A surface rich in glycine and alanine offers a binder few side chains to grip. The site considered here, on a DUF2154 domain-containing protein from the Terrabacteria group, has such a surface, bordered by charged and aliphatic residues. The problem is to fit a three-helix minibinder of 79 residues to both kinds of chemistry. All structures and outcomes here are computed rather than measured, each effect coming from a comparison of predicted interfaces.

Target sequence: MSNAINQTIDVGFPEGEKLRLRIRVGGCRLRVRPGGGDRWVTGTYHDPTGTLPCRVVEDGSTLEITQGLNVSSLTGVFSGVPTLELTLGTAKPYRLVLEGGATESTLDLGGLPITDLELRQGAGKYEIDFSAPNPVMMDELDIDGGAFGLELRNLANANFREMEVDGGASSYTLDFGGNLVRPAEVKLSTGVSTVTIAIPSNTAAKVEAETMLGTIDVGDGFTKQEGAFWTAAAVAGGKPVLTIKAEVALGALRLRQTTPTQALPTGNAG

Starting binder sequence: GMEELLERIDELEKKLREKYKEYAKAEKEGDKEKMVKVIKEIVEIKQEIMATFLEMFNNAPEGVDPFEVYFKWQDERKR

Structure prediction before any mutation:
């Protein structure tokens, strides 16, 4: 008789500074949401097979959550996929590190005070939304992509100084929706991929795009100038500029303008 | 072991890159029949990659941290 694992996670913010939250998921469906307030991490873990533990380790300023490590058998989609659901807090800023082996993950990181974000994945699909502005400056947003897919939404809300994507063979959508409040740089380097870069029409942006063998498909609204594709807002001047350098060795790069999103009122319950 | 799984991932990723090159050539030549065939092969390779990662991360030997092994290896080969 195999008993499922059901685990509640509830960890407060520790004393001190330079907090780091590390979430490592081996083979799991991961969901992350804001709304934790004064609690750092709350949530639930469920493994219907009962064989894939989730370990929670508090070590000073670091909280590490590890799913699926050190088991002797494959469990998976046939018998029910483990699920880890986490709600993250906002009382103190922190670095966030996400490492995935083989996972499908859906994250809303909107409004979280993230000072650095690192995403590393082997295989799987990540959907990440920055649904509300990050209240602190993010120094770096780094993505080491693996296979399958990455969809990033409202990236201007992440409030990063520098973003780097090193991708493999996959599909990437980078949507820079939200509100760009300061200059930011993006470097994208992928081997074999389809990359879509979407930029709101009122965001000042300059995009250098290269491919060795493939296509660069630039939608309406961009002006080629000084070796880059400029939005109208960049041509007009007077706004913070998003500078993007994208290199796709083989495949397609699509550059598109989107309709700007209206700012949501603070405290709107809905 | 882990070394064999890493080698398999490396081999599969190389095959995947070669198939995307084949696709790009077929697209340039307008060979739709070849494009469909190559897409099917790409899907199969991706399925094998996923299975290999699941084996690595769910079946790591006691005392081995597959996150450390894989991501350190990934850093070394991407630099």

Each mutant is compared with the parent sequence, meaning the best binder design so far. Substitutions are always made in the binder.

The first mutant has tyrosine in place of Phe53, a helix 2 residue that rests on the target's Ala102, Gly122 and Ala123. It underperforms in silico and is set aside. Tyrosine keeps the contacts with Gly122 and Ala123 but loses Ala102, while binder Ile49 comes to touch target Ala147. The added hydroxyl probably fits poorly against these small residues.

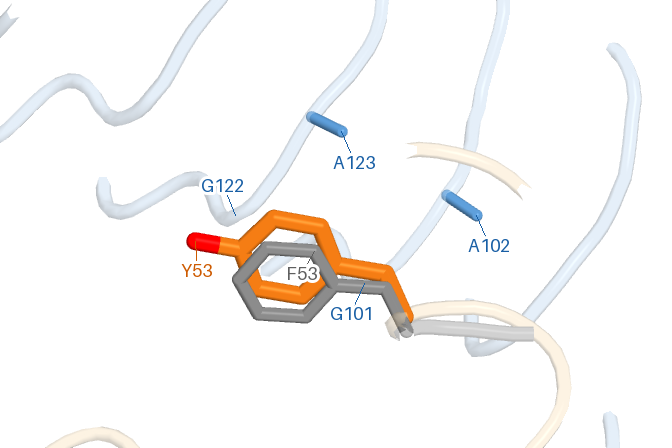
Tyrosine (orange) in place of Phe53 (gray), with target Gly101, Ala102, Gly122 and Ala123 in blue. Each close-up shows one of several predicted models, with close polar atoms joined by dashes; the text follows the consensus of the predictions, so the two can differ.

The next combines lysine in place of Tyr20 with glutamate in place of Lys46. The original residues, on helices 1 and 2, touch target Val192 and Phe148, respectively. The pair is expected to hurt and is dropped. No reliable binding geometry emerges, and this mutant alone cannot separate the two effects.

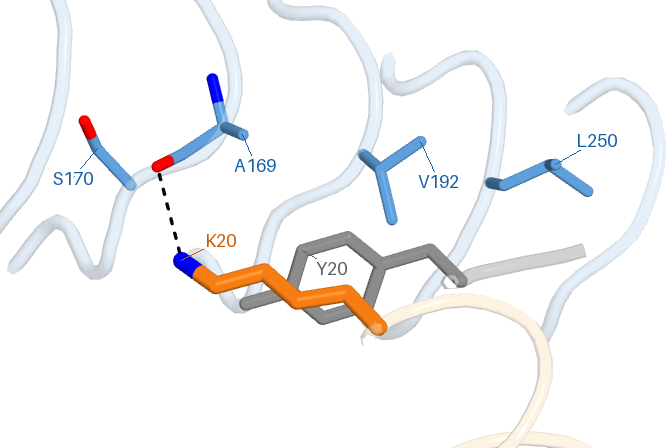
Lysine in place of Tyr20, near target Ala169, Ser170, Val192 and Leu250.

Now consider tyrosine in place of Asn58, together with phenylalanine in place of Glu68. Asn58, on helix 2, lies against target Leu52, and Glu68, on helix 3, grazes target Arg22. The mutant underperforms by a wide margin in silico, so the parent sequence stands. Its position on the target is uncertain. Either ring might crowd the interface, but neither can be singled out.

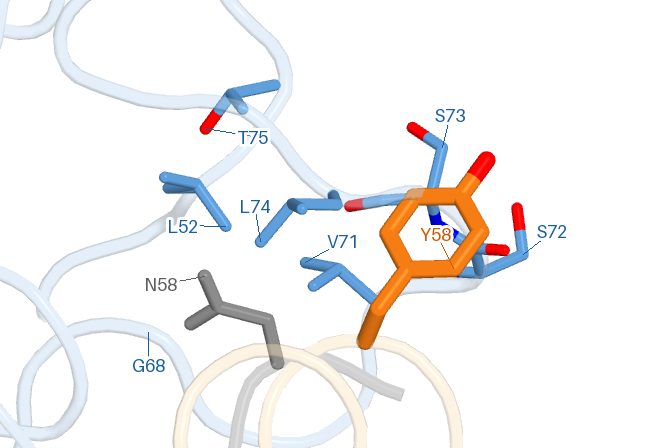
Tyrosine in place of Asn58, overlaid on the parent complex near target Leu52, Gly68 and Thr75.

Lysine in place of Tyr20 is then tested alone, removing the ring that meets target Val192. This substitution is expected to hurt severely and is rejected. No dependable contacts can be assigned, but a charged, flexible chain is presumably a poor cover for valine. The earlier pair containing it loses less, so the lysine could account for that loss without any harm from the glutamate.

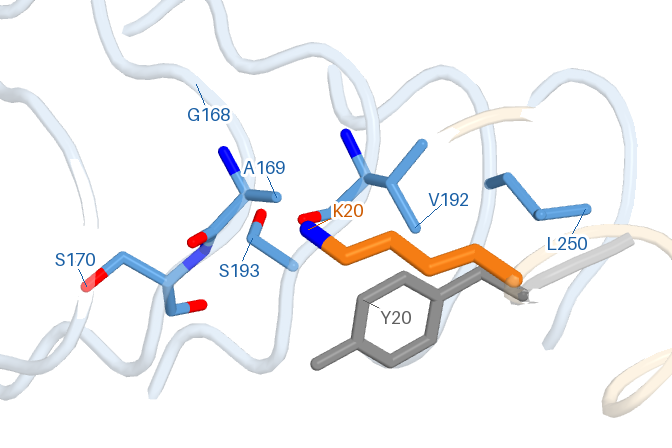
Lysine in place of Tyr20, overlaid on the parent complex near target Ala169, Val192 and Leu250.

Another mutant carries leucine in place of Lys46 and threonine in place of Lys78. Lys46 contacts target Phe148, while Lys78, in the binder's tail, brushes target Asp144, Gly145 and Asp166. The pair underperforms badly in silico and is discarded. The binding mode is unresolved, though losing a positive charge near the aspartates may contribute.

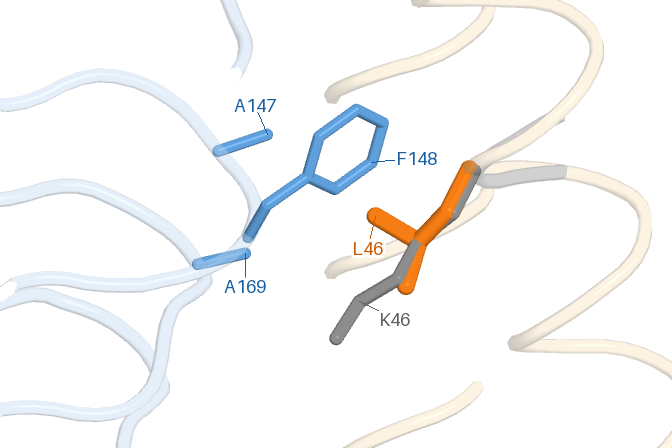
Leucine in place of Lys46, superimposed on the parent complex beside target Ala147, Phe148 and Ala169.

Next come tyrosine in place of Glu62 and tryptophan in place of Phe67. Glu62 is a loop residue that just reaches target Asn70, whereas Phe67, on helix 3, covers target Arg24, Val25, Gly26, Leu69 and Glu99. Together they are expected to hurt greatly, and neither is kept. The mutant cannot be placed with confidence. The indole may be too large for the space phenylalanine fills, although the loop substitution could also be responsible.

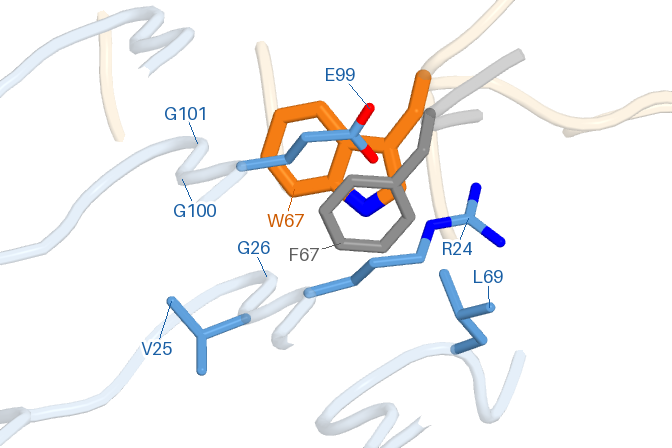
Tryptophan in place of Phe67, with target Arg24, Val25, Gly26, Leu69 and Glu99.

Leucine in place of Pro66 alters the start of helix 3, where proline touches target Leu69. This mutant underperforms in silico, and proline stays. The new contacts are uncertain. Since both residues are nonpolar, the difference may lie in proline's compact ring, which restrains the backbone and suits the first turn of a helix.

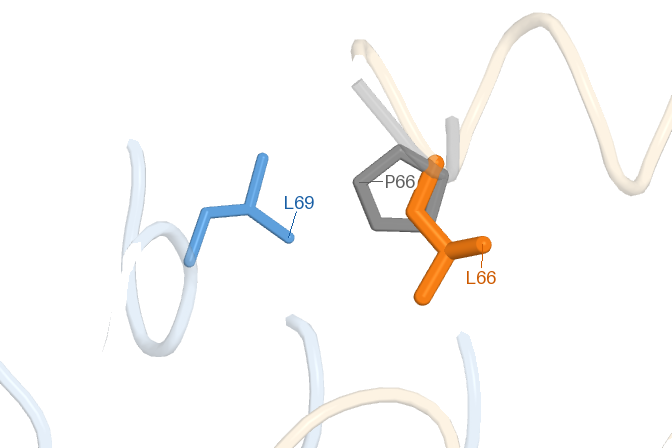
Leucine in place of Pro66, beside target Leu69.

Glutamine in place of Glu68 removes the charge from a side chain in light contact with target Arg22. The substitution is expected to hurt considerably and is not retained. There is no trustworthy geometry to inspect, but the two side chains are so close in size that lost attraction to the arginine is a plausible cause. The earlier phenylalanine removes the same charge.

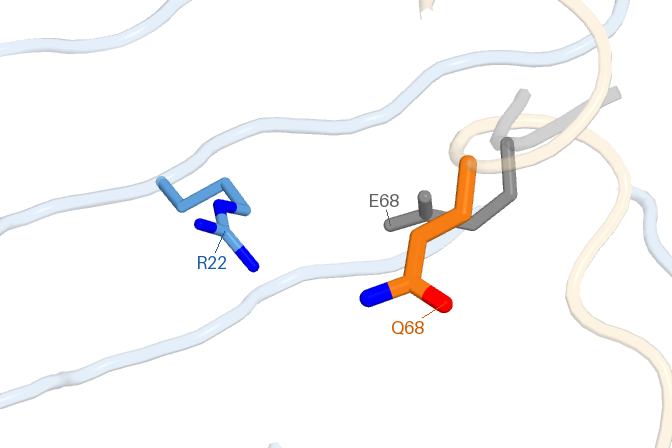
Glutamine in place of Glu68, beside target Arg22.

The following mutant has tyrosine in place of Arg17 and asparagine in place of Ala60. Arg17, on helix 1, leans on target Val192, and Ala60, in a loop, skims target Asn70. In silico it heavily underperforms the parent sequence, which remains unchanged. With the complex poorly defined, the contacts do not explain the loss.

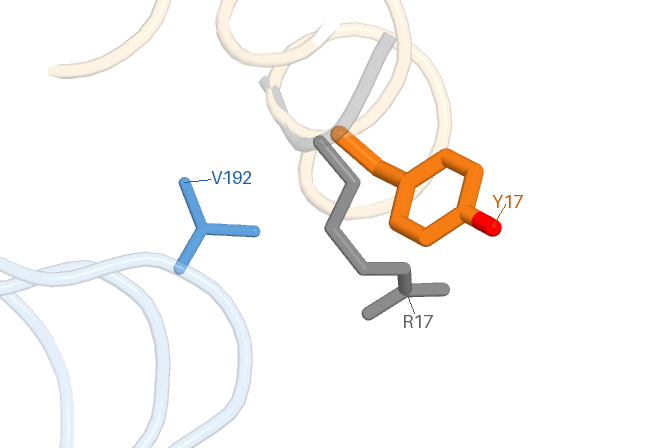
Tyrosine in place of Arg17, overlaid on the parent complex next to target Val192.

Valine in place of Asn59 changes a loop residue that has no consistent contact with the target. It is expected to hurt a great deal and is dropped. The prediction settles on no clear arrangement. Asparagine can adopt turn conformations that are difficult for the branched valine, so the cause may be loop shape.

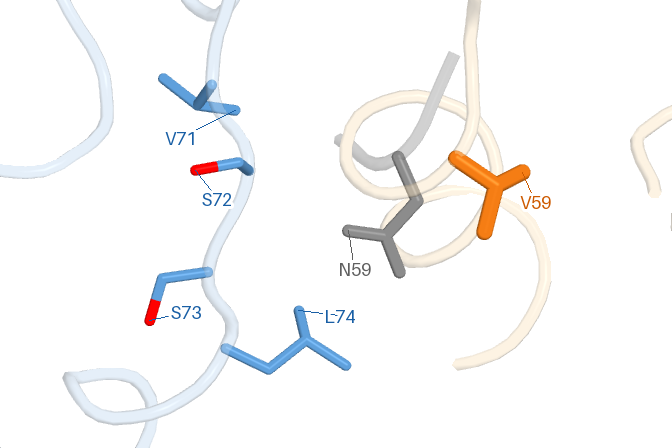
Valine in place of Asn59, with target Val71, Ser72, Ser73 and Leu74.

Phenylalanine in place of Ala24 enlarges a helix 1 residue that likewise makes no lasting contact. The mutant outperforms in silico and becomes the parent sequence. The ring reaches target Thr194, Leu250 and Gly251, probably burying surface that alanine is too short to cover.

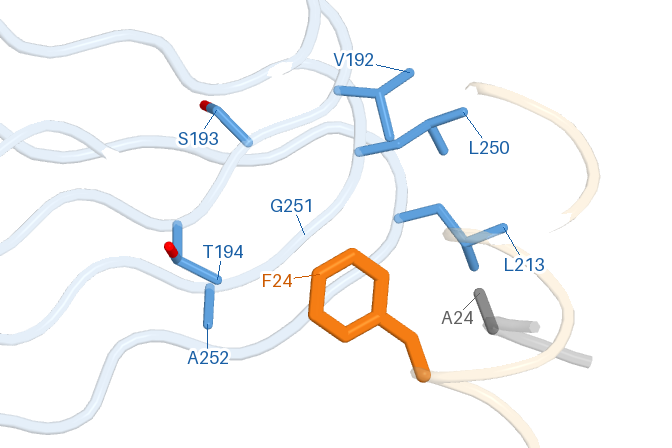
Phenylalanine in place of Ala24, with target Val192, Thr194, Leu250 and Gly251.

On this background, leucine in place of Phe53 removes a ring that now touches target Gly101, Ala102, Gly122 and Ala123. The substitution is expected to help and is carried forward. Leucine retains only Gly122 and Ala123, so added contact is not the explanation. Taken with the tyrosine result, this suggests that a smaller aliphatic group lets helix 2 sit more comfortably on the target.

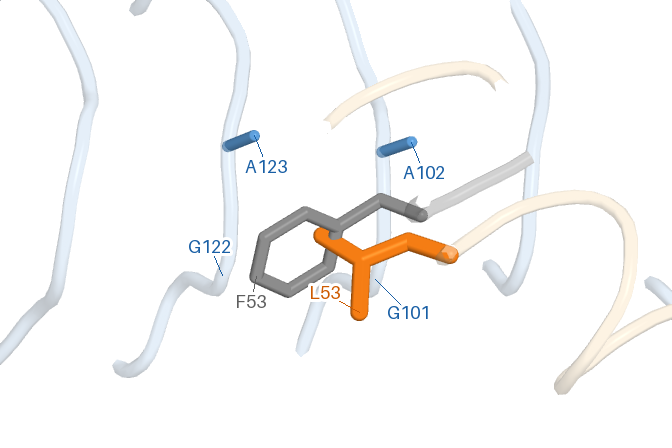
Leucine in place of Phe53, with target Gly101, Ala102, Gly122 and Ala123.

Aspartate in place of Phe67 introduces a charge where the ring lies across target Arg24, Val25, Gly26, Thr66 and Glu99. This mutant underperforms sharply in silico and is rejected. Its docking is uncertain, but aspartate would give up nonpolar contact and could repel Glu99, despite the nearby arginine.

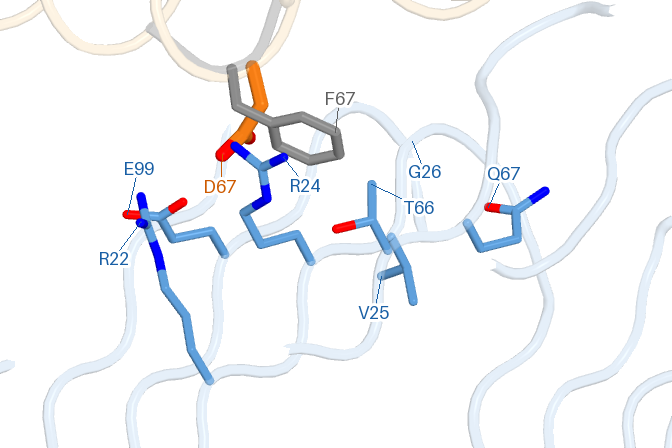
Aspartate in place of Phe67, superimposed on the parent complex among target Arg24, Val25, Gly26, Thr66 and Glu99.

Glycine in place of Lys21 deletes a helix 1 side chain that rests on target Leu250. It is expected to make little difference, and the parent sequence keeps its lysine. Glycine has only glancing contact with target Val192 and Leu250, which suggests that the lysine's packing contributes little.

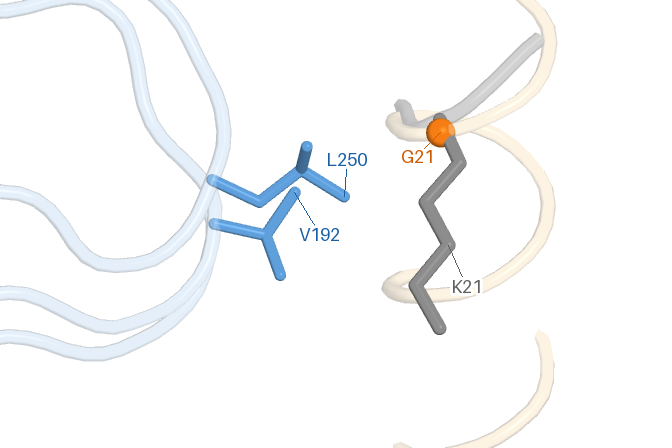
Glycine in place of Lys21, near target Val192 and Leu250.

Lysine in place of Ile39, on helix 2, is paired with proline in place of Ala60, in the loop that follows. Neither original residue holds a contact with the target in the current parent sequence. The mutant outperforms in silico, and both substitutions are adopted. Lys39 makes no persistent contact, while Pro60 meets target Leu69. Backbone hydrogen bonds appear from binder Phe57 to target Leu69 and from binder Asn58 to target Asn70, and binder Asn59 also hydrogen-bonds to Asn70. Proline may hold the loop in a shape suited to this pairing, but its effect is not isolated from that of the lysine.

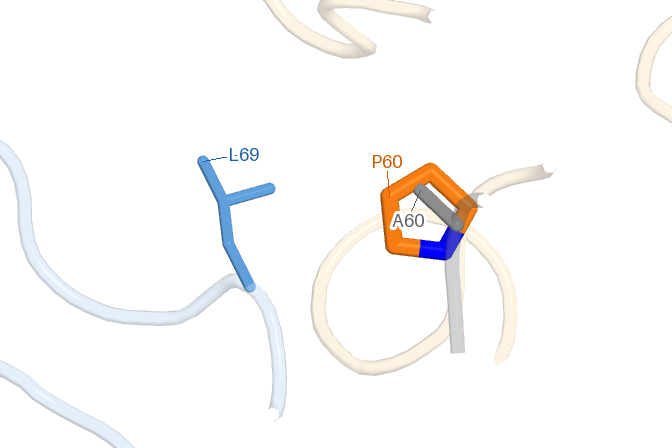
Proline in place of Ala60, beside target Leu69.

Threonine in place of Phe57 is combined with leucine in place of Phe71. Besides making its backbone hydrogen bond, Phe57 covers target Gly26 and Gly101, while Phe71, on helix 3, lies on target Glu99, Arg120 and Gln121. The combination is expected to hurt severely and is discarded. No convincing complex is predicted. The smaller side chains probably cover these patches less well, though either substitution could dominate.

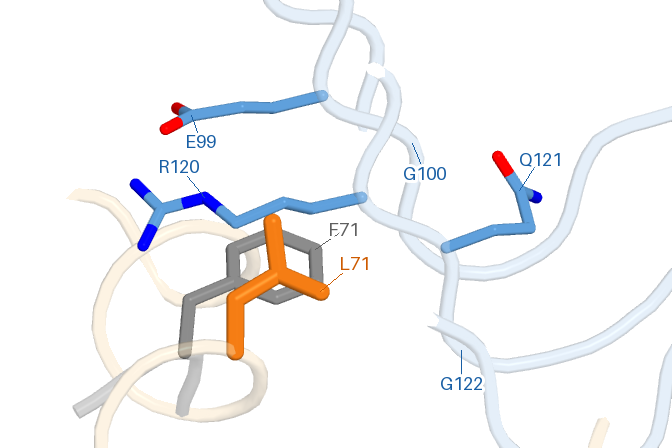
Leucine in place of Phe71, overlaid on the parent complex near target Glu99, Arg120 and Gln121.

The best design therefore carries Phe24, Lys39, Leu53 and Pro60. It far outperforms the starting sequence in silico, and its interface is predicted with confidence.

Final binder sequence: GMEELLERIDELEKKLREKYKEYFKAEKEGDKEKMVKVKKEIVEIKQEIMATLLEMFNNPPEGVDPFEVYFKWQDERKR

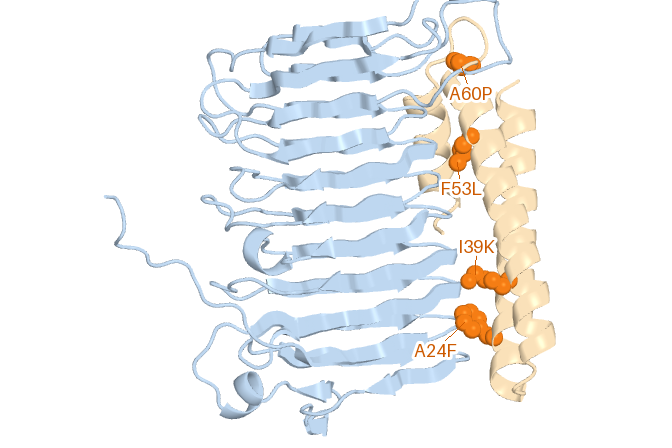
The final complex, with the target in pale blue, the binder in pale orange and the side chains that differ from the start as orange spheres.

The predictions favor a binder that covers the target's glycines and alanines with nonpolar side chains from helix 2: Met50, Leu53, Leu54 and Phe57. At position 53, leucine is preferred to phenylalanine, and phenylalanine to tyrosine. On helix 1, they favor aromatic rings at positions 20 and 24, over the target patch around Val192 and Leu250, while position 21 appears tolerant. On helix 3, they favor keeping Pro66, Phe67 and Phe71, although the evidence for Phe71, as for Phe57, comes from a double mutant.

Polar contacts complete the modelled interface. Binder Asp65, Glu68 and Asp75 form salt bridges with target Arg24, Arg22 and Arg120, respectively, and binder residues 57 to 60, including Asn59 and Pro60, lie along target Leu69 and Asn70. The predictions argue against lysine at position 20, aspartate at 67, leucine at 66, valine at 59 and loss of the negative charge at 68.